The target is a DUF4365 domain-containing protein from Actinomycetes.

Target sequence: MTKSAGEHWVCSVLASAGWGAALTRDGLERTDILAVRADGTRRMIEVQVKAASPMPRPNWRCGTKTQLPSLSDREWFVFVALDPTPGQAPTSYVVPRDHVWAAAWMEHQAWLTEPGVPPGKRNTGFDQARVYAPTWEGYRDAWDLLEQPTSQCPVRLPQAWRAWVDDPRVGLPPGHPWGDGLPDWQAVEGP

Starting binder sequence: MLSEDKELIEKEVEEYFEFIKKNNNAEFKAEVEDELAHELAYKLGGTYDKKTLKKLIDEAKKERE

Predicted complex (target, then binder):
């Protein structure tokens, strides 16, 4: 099961990185894993896991439930792209919840408004938004981000998207915290 | 169906089969096939429902078996 494989992988990595991690019971909407720092600080995080089955171009459904605002500075997503070979390590992307909200919205908005697309051709709603793996490249294996609150994380979305923040065609989702102050935009090239 | 839409469907189906052949991951075929249909429904702007796309994917799958 793709979801279970992703969740157990993330728990394994968190344990090796010094977190006590526990899977939540079914029915907790925003959180698959609760984790506490094992170093005595008692820092806690809440992690939602989204796993993708092996595909040529990994991508994740990031609809309106994924685009919900954070309720704290401890909410994270980990996107997992499973390897087609059982036993091979998946690829992981560690992303603050508010970064996911912005990315999912912006990718979909940019797609809807892409220059040259005929009127009426693209009618898919934000509830069906998808994010493709290249969008997350700067967050690949970014377990180090967990060492700070989500509100203090730099933006690691593609550099070209920085201009979209100010572009009337794209912009930010309504009410997004970045509207009150954009964090440093530190796109990271993949390996 | 518009010819450009049909071309996209055929291209994505072919890419999927090339991927499956290279990786021999039959365990994931049914889940991946459903996800492919959902993704194509998205990429085609909501013009075609998932049931229609599943039928087209199944037809293309049989042609390549």
């Amino acid at each position: 099961m793709t979801k279970s494989a992703g969740e157990h992988w993330v728990c394994s990595v968190l344990a090796s990185a010094g977190w006590g991690a526990a899977l939540t019971r079914d029915g907790l909407e925003r959180t698959d894993i609760l984790a506490v720092r094992a170093d005595g600080t008692r820092r806690m995080i809440e992690v939602q896991v989204k796993a993708a089955s092996p595909m040529p171009r990994p991508n994740w459904r990031c609809g309106t439930k994924t685009q919900l605002p954070s309720l704290s500075d401890r909410e994270w997503f980990v996107f997992v792209a499973l390897d087609p070979t059982p036993g091979q390590a998946p690829t992981s992307y560690v992303v603050p919840r508010d970064h996911v909200w912005a990315a999912a919205w912006m990718e979909h908005q940019a797609w809807l408004t892409e220059p040259g697309v005929p009127p009426g051709k693209r009618n898919t709603g934000f509830d069906q938004a998808r994010v493709y793996a290249p969008t997350w490249e700067g967050y690949r294996d970014a377990w180090d981000l967990l060492e700070q609150p989500t509100s203090q994380c730099p933006v690691r979305l593609p550099q070209a998207w920085r201009a979209w923040v100010d572009d009337p065609r794209v912009g930010l989702p309504p009410g997004h915290p970045w509207g009150d102050g954009l964090p440093d935009w530190q796109a990271v090239e993949g390996p | 169906m518009l010819s450009e839409d049909k071309e996209l469907i055929e291209k994505e189906v072919e890419e999927y089969f090339e991927f499956i052949k290279k990786n021999n991951n039959a365990e994931f075929k049914a889940e991946v096939e459903d996800e492919l249909a959902h993704e194509l429904a998205y990429k085609l702007g909501g013009t075609y429902d998932k049931k229609t796309l599943k039928k087209l994917i199944d037809e293309a799958k049989k042609e390549r078996e």

Every structure and effect on binding described here is a prediction model's estimate, presumably sensible but never measured.

## Mutant 1

With serine in place of Leu2, histidine in place of Phe28, glycine in place of Glu39 and glutamate in place of Ala41, the design is expected to be a weaker binder. Glu39, in the binder's second helix, hydrogen-bonds to the target's Asn59 and Tyr132 and lies against its Arg130. Glycine only grazes Tyr132 and tends to destabilize helices, which may outweigh His28's new contact with target Pro54.

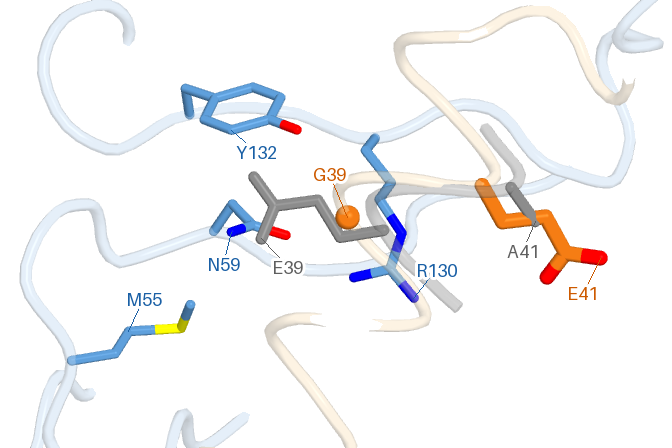
Glycine at 39 and glutamate at 41 near target Asn59, Arg130 and Tyr132, with old side chains gray, new ones orange and the target blue. Dashes in these pictures mark polar contacts in a single prediction; the text follows the consensus of the predictions, so the two can differ.

## Mutant 2

Tryptophan in place of Phe19 and histidine in place of Tyr42 give what is expected to be a weaker binder. Trp19 keeps the old contacts, so suspicion falls on position 42. Tyrosine there hydrogen-bonds to the target's His108 and nestles among its Trp111, Thr124, Gln128, Ala129 and Arg130; the shorter histidine retains only Trp111.

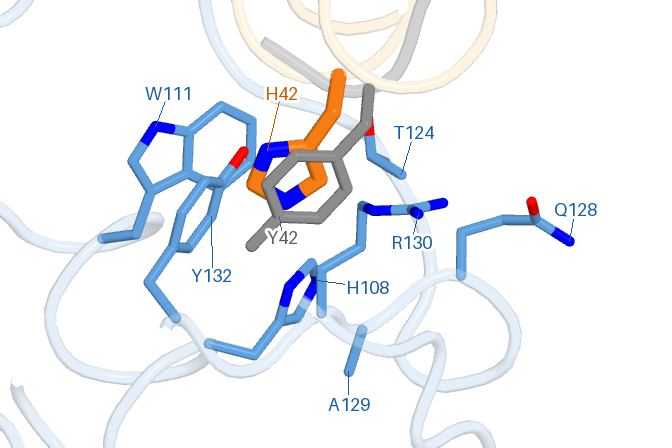
Histidine at 42 among target His108, Trp111, Thr124 and Arg130.

## Mutant 3

This mutant, with valine in place of Asn25 and arginine in place of Lys43, is expected to be a stronger binder. The contacts do not explain why. Position 25 still just brushes target Pro84, while Arg43 trades lysine's contact with target Tyr132 for a spot near the like-charged target Arg57. Both mutations enter the working design.

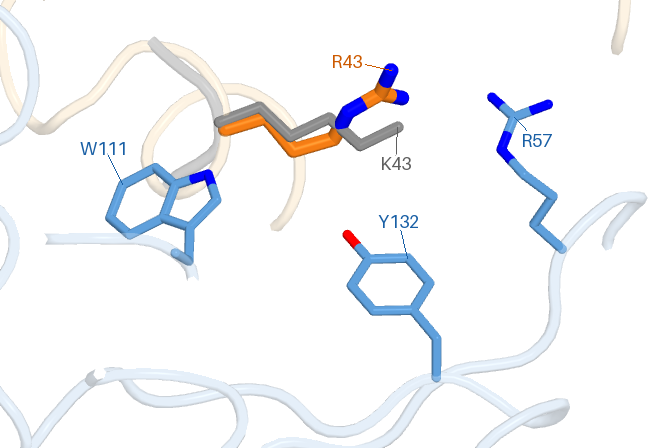
Arginine at 43 near target Arg57, Trp111 and Tyr132.

## Mutant 4

Putting tyrosine in place of Glu39 and aspartate in place of Thr47 is expected to make a much weaker binder. Tyr39 rests against the target's Arg57 and Tyr132 but gives up the hydrogen bonds to its Asn59 and Tyr132. This arginine-flanked site probably prefers an acid, and Asp47's new salt bridge to target Lys121 does not rescue the mutant.

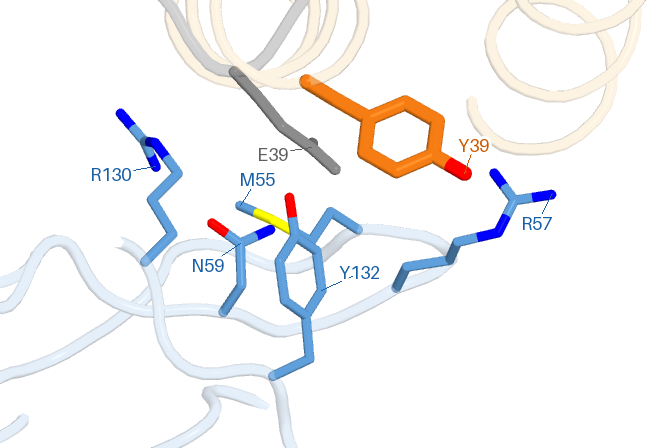
Tyrosine at 39 beside target Arg57, Asn59 and Tyr132.

## Mutant 5

Lysine in place of Leu2, with phenylalanine in place of Glu31, is expected to yield a weaker binder. Phe31 touches target Ser53 but cannot hydrogen-bond to it as glutamate does, and binder Glu39 loses its bond to target Asn59. Lys2 hardly reaches the target, so the lost polar contacts are the likelier cause.

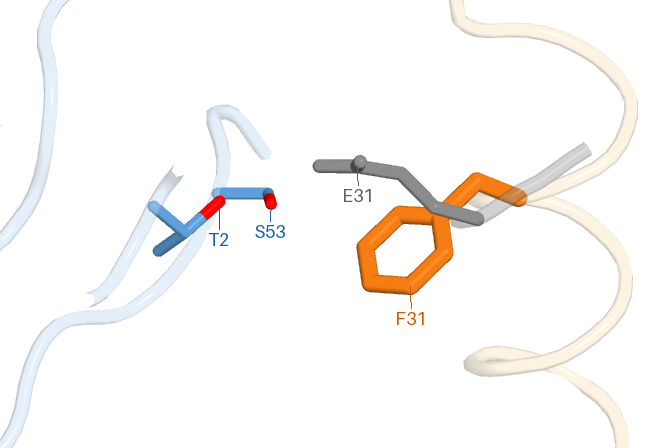
Phenylalanine at 31 near target Thr2 and Ser53.

## Mutant 6

With aspartate in place of Glu35, lysine in place of His38, aspartate in place of Glu39 and phenylalanine in place of Ala41, the design is expected to be a stronger binder. Phe41 covers the target's Thr124 and Gln128, where alanine scarcely reached. Asp35 exchanges salt bridges to the target's Arg61 and Arg130 for a hydrogen bond to its Ser53. Asp39 keeps the bond to target Tyr132, against which binder Tyr42 and Arg43 now settle, while Lys38 makes little contact.

The shorter acids and added ring may allow a closer fit, though no mutation can be credited alone. All four carry forward.

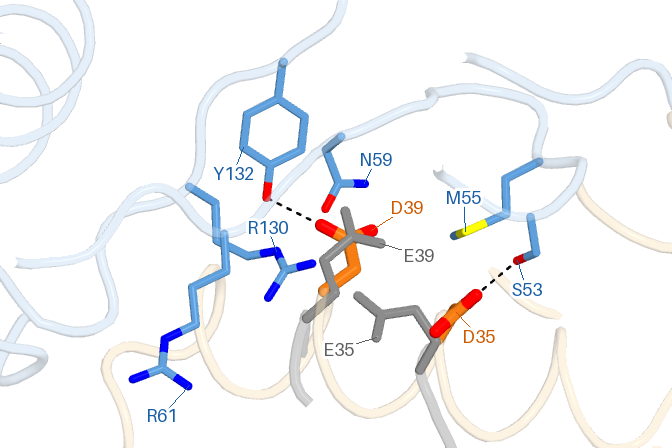
Aspartates at 35 and 39 near target Ser53, Arg61, Arg130 and Tyr132.

## Mutant 7

Glutamine in place of Glu12, tryptophan in place of Leu36, phenylalanine in place of Tyr42 and tyrosine in place of Arg43 are expected to produce a much weaker binder. The model cannot place it reliably. Plausible causes include losing Glu12's salt bridge to target Arg57, losing the Tyr42 hydroxyl that bonds to target His108, and crowding target Met55, which Leu36 touches.

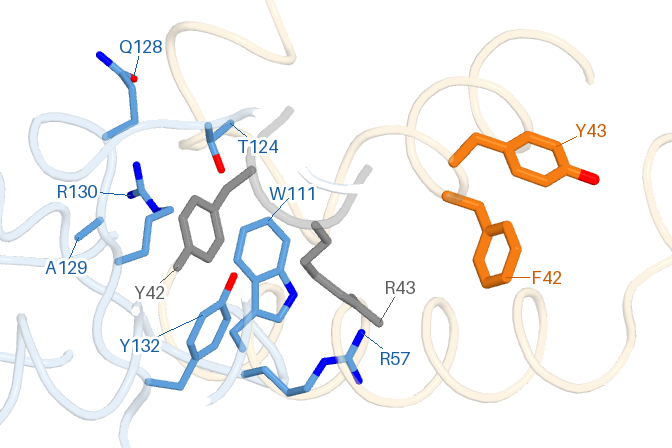
Phenylalanine at 42 and tyrosine at 43, laid onto the earlier pose, near target Arg57, Trp111 and Tyr132.

## Mutant 8

The mutant with alanine in place of Glu4 and tyrosine in place of Asp5 is expected to be a much weaker binder. Both acids, early in the first helix, form salt bridges with target Lys121. Ala4 loses contact and Tyr5 offers only a neutral hydrogen bond, suggesting that this lysine needs negative charge nearby.

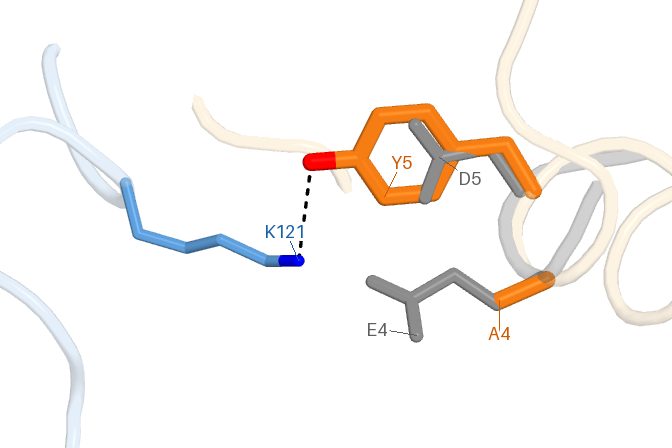
Alanine at 4 and tyrosine at 5 beside target Lys121.

## Mutant 9

Phenylalanine in place of Tyr16 and alanine in place of Leu44 are expected to leave a much weaker binder. No dependable pose emerges, which the contacts do not explain: Tyr16 only skims the target's Pro54 and Pro56, and Leu44 its Lys121. These residues may instead support the binder's own fold.

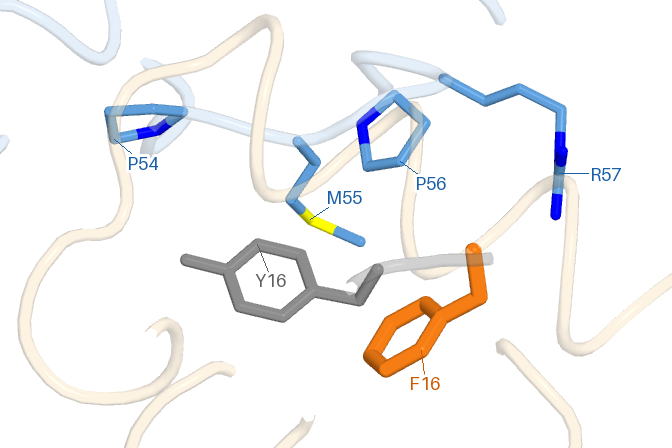
Phenylalanine at 16, laid onto the earlier pose, near target Pro54, Met55 and Pro56.

## Mutant 10

With threonine in place of Phe41 and tryptophan in place of Arg43, the result is expected to be a much weaker binder. The small threonine gives up most of the ring's contact with the target's Thr124 and Gln128. Trp43 reaches the target's Arg57, Trp111 and Tyr132, but binder Tyr42 loses touch with Tyr132. Added bulk may simply displace a useful neighbor.

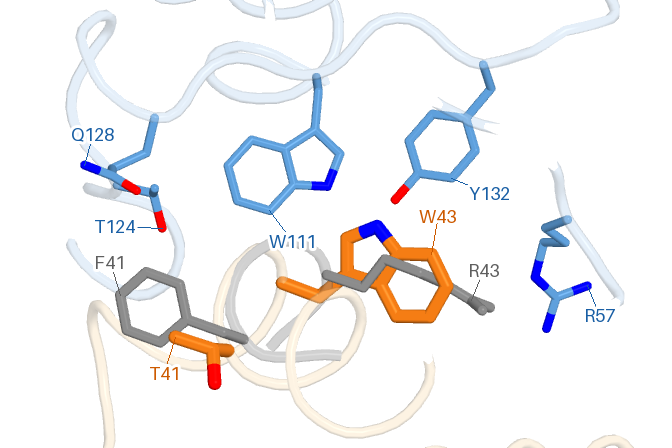
Threonine at 41 and tryptophan at 43 near target Trp111, Thr124, Gln128 and Tyr132.

## Mutant 11

Proline in place of Glu12 and valine in place of Glu15 are expected to make this a much weaker binder. Its position on the target becomes uncertain. Both glutamates pair with target Arg57, and neither replacement is charged. Proline, lacking a backbone hydrogen-bond donor, may also kink the first helix.

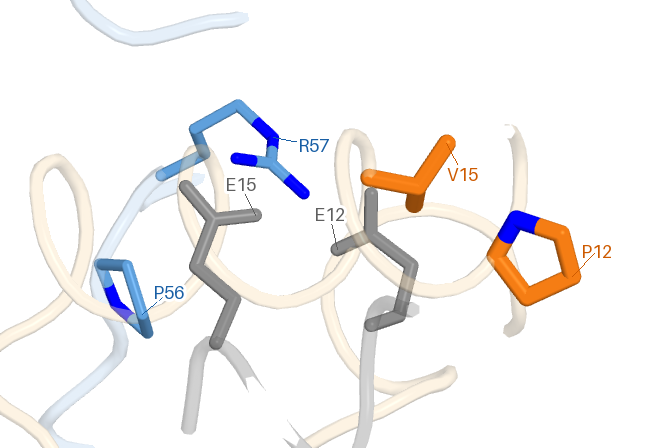
Proline at 12 and valine at 15, laid onto the earlier pose, near target Pro56 and Arg57.

## Mutant 12

This mutant has glutamine in place of Glu12, methionine in place of Phe19, tyrosine in place of Phe41 and leucine in place of Arg43, and is expected to be a weaker binder. Met19 still meets the target's Pro54, Met55, Pro56 and Pro84, and Leu43 its Tyr132. The clearer losses, and possible causes, are the salt bridge from position 12 to target Arg57 and the contact from 41 to target Gln128.

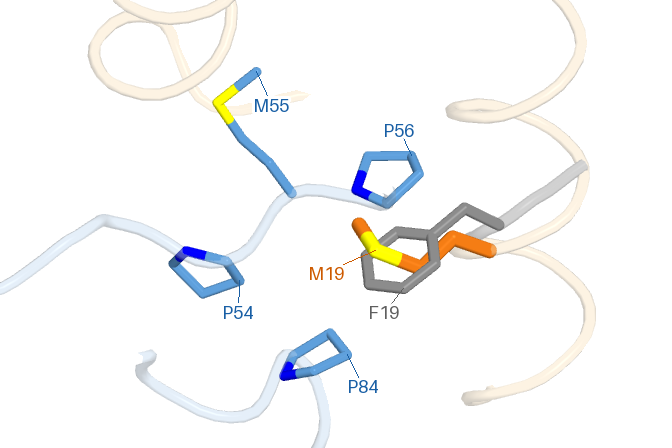
Methionine at 19 against target Pro54, Met55, Pro56 and Pro84.

## Mutant 13

Serine in place of Gly45 and histidine in place of Gly46 give what is expected to be a much weaker binder. No convincing complex is predicted. In the working design, this loop after the second helix lies close enough for Gly45 to hydrogen-bond, backbone to backbone, with target Asn123. Side chains could obstruct that approach or disfavor a turn that glycine makes easily.

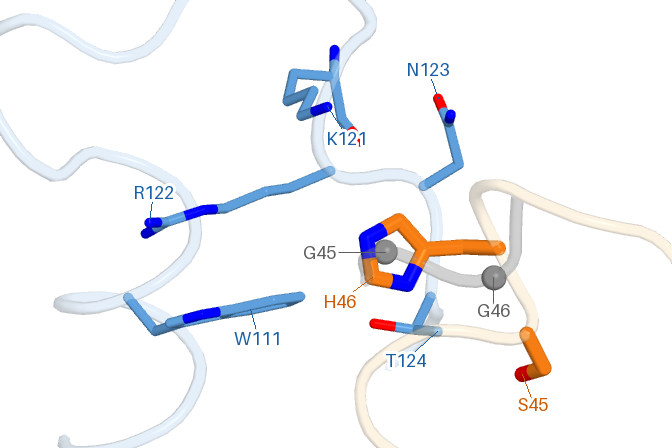
Serine at 45 and histidine at 46, laid onto the earlier pose, near target Asn123 and Thr124.

## Mutant 14

With phenylalanine in place of Glu31 and glutamate in place of Phe41, the design is expected to be a much weaker binder. Phe31 loses a hydrogen bond to target Thr2 and only grazes target Ser53. Glu41 makes no lasting contact, leaving the target's Thr124 and Gln128 without the ring's cover. Either loss could contribute.

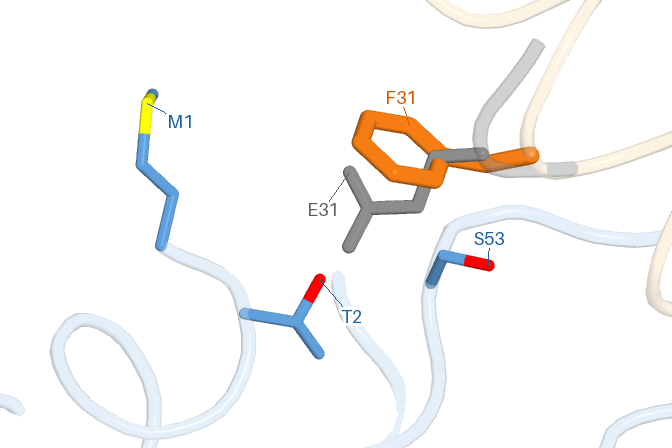
Phenylalanine at 31 near target Met1, Thr2 and Ser53.

## Mutant 15

Leucine in place of Phe19, isoleucine in place of Leu44, tryptophan in place of Gly45 and tryptophan in place of Thr47 are expected to produce a much weaker binder. The model finds no trustworthy placement. As in mutant 13, a side chain at 45 may block the backbone pairing with target Asn123, although the other mutations could share responsibility.

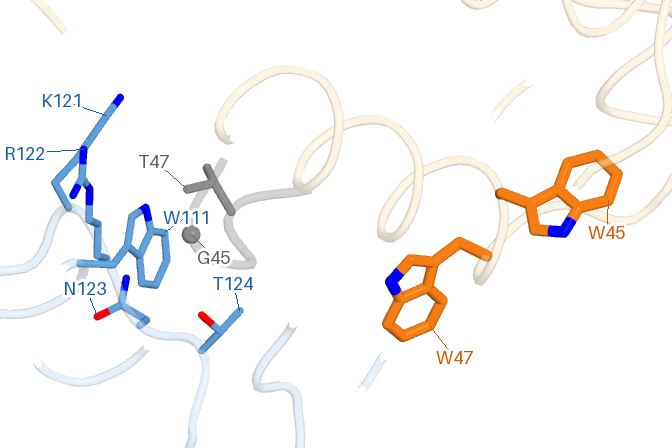
Tryptophans at 45 and 47, laid onto the earlier pose, near target Lys121, Asn123 and Thr124.

## Mutant 16

Putting leucine in place of Asp35 and tyrosine in place of Phe41 is expected to yield a much weaker binder. Leu35 abandons the hydrogen bond to target Ser53 and leans on target Met55, which binder Leu36 no longer touches. Tyr41 again misses target Gln128. The extra hydrophobic side chain seems to replace a contact without adding one.

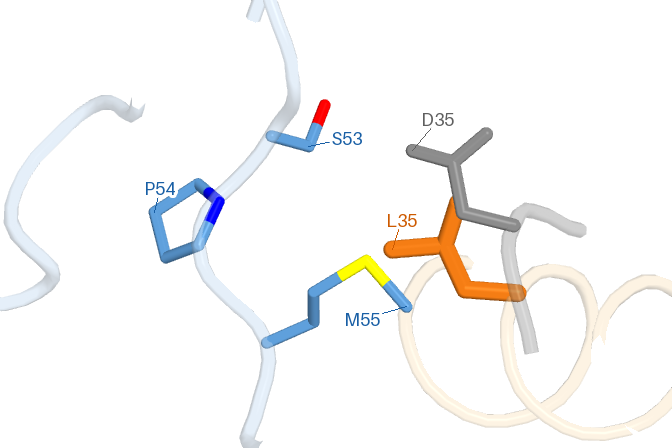
Leucine at 35 beside target Ser53, Pro54 and Met55.

## Mutant 17

The combination of glutamine in place of Val25, glutamate in place of Asp35, glutamate in place of Phe41 and glutamine in place of Leu56 is expected to be a weaker binder. Gln25 hydrogen-bonds to the backbone of target Pro84, and binder Gln56 makes no stable contact. Glu35 loses the bond to target Ser53 without regaining its original salt bridges, and Glu41 again disengages. Those losses probably outweigh the gain.

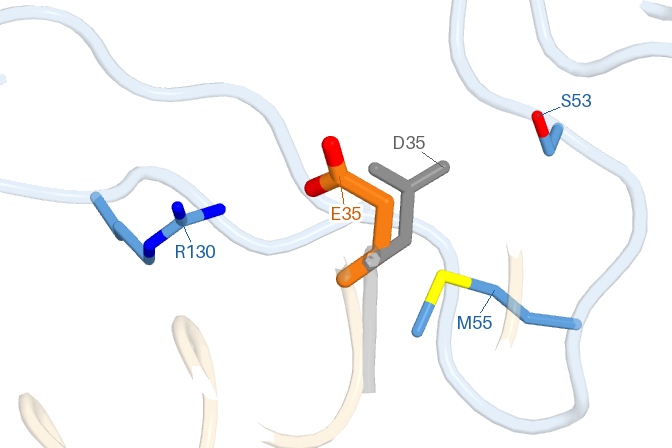
Glutamate at 35 near target Ser53, Met55 and Arg130.

## Mutant 18

With glutamine in place of Ser3 and isoleucine in place of Glu33, the design is expected to be a stronger binder. Neither position holds contact with the target before or after, and binder Glu31 loses its bond to target Thr2. The contacts offer no explanation, though the binder's fold might benefit. Both mutations are kept.

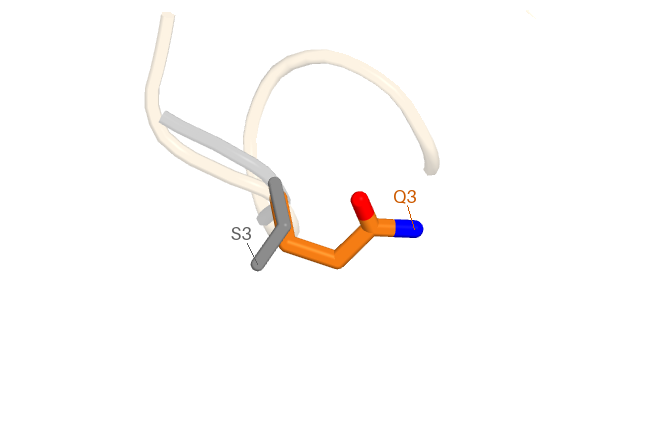
Glutamine at 3, with no target residue close enough to draw.

## What the predictions favor

The best design combines mutants 3, 6 and 18. It has a confidently modelled interface and is expected to be a much stronger binder than the starting design.

Final sequence: MLQEDKELIEKEVEEYFEFIKKNNVAEFKAEVIDDLAKDLFYRLGGTYDKKTLKKLIDEAKKERE

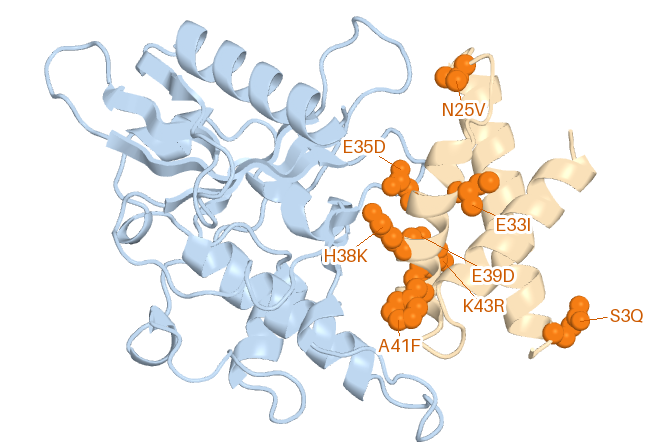
The final complex, with the target pale blue, the binder pale orange and side chains that differ from the start as orange spheres.

Because every mutant combines mutations, preferences at single positions are inferences. Along the first helix, the predictions favor acids at binder positions 4 and 5 for target Lys121, and at 12 and 15 for target Arg57. Between the binder and the target's proline-rich surface (Pro54, Met55, Pro56 and Pro84), they favor the packing of Tyr16, Phe19, Val25 and Leu36.

On the second helix, they favor short acids at 35 and 39, hydrogen-bonding to the target's Ser53 and Tyr132, with phenylalanine at 41 against its Gln128. Tyrosine at 42 appears central, filling the site around target Trp111 and bonding to target His108. Arginine at 43 is retained despite a like charge nearby, and glycines at 45 and 46 let the binder's backbone meet the target's Asn123 and Thr124.

The predictions argue against neutralizing these acids, shrinking the rings at 41 and 42, adding side chains to the glycine loop, or introducing bulk at the expense of hydrogen bonds. Even residues with little target contact, such as binder Leu44, deserve caution.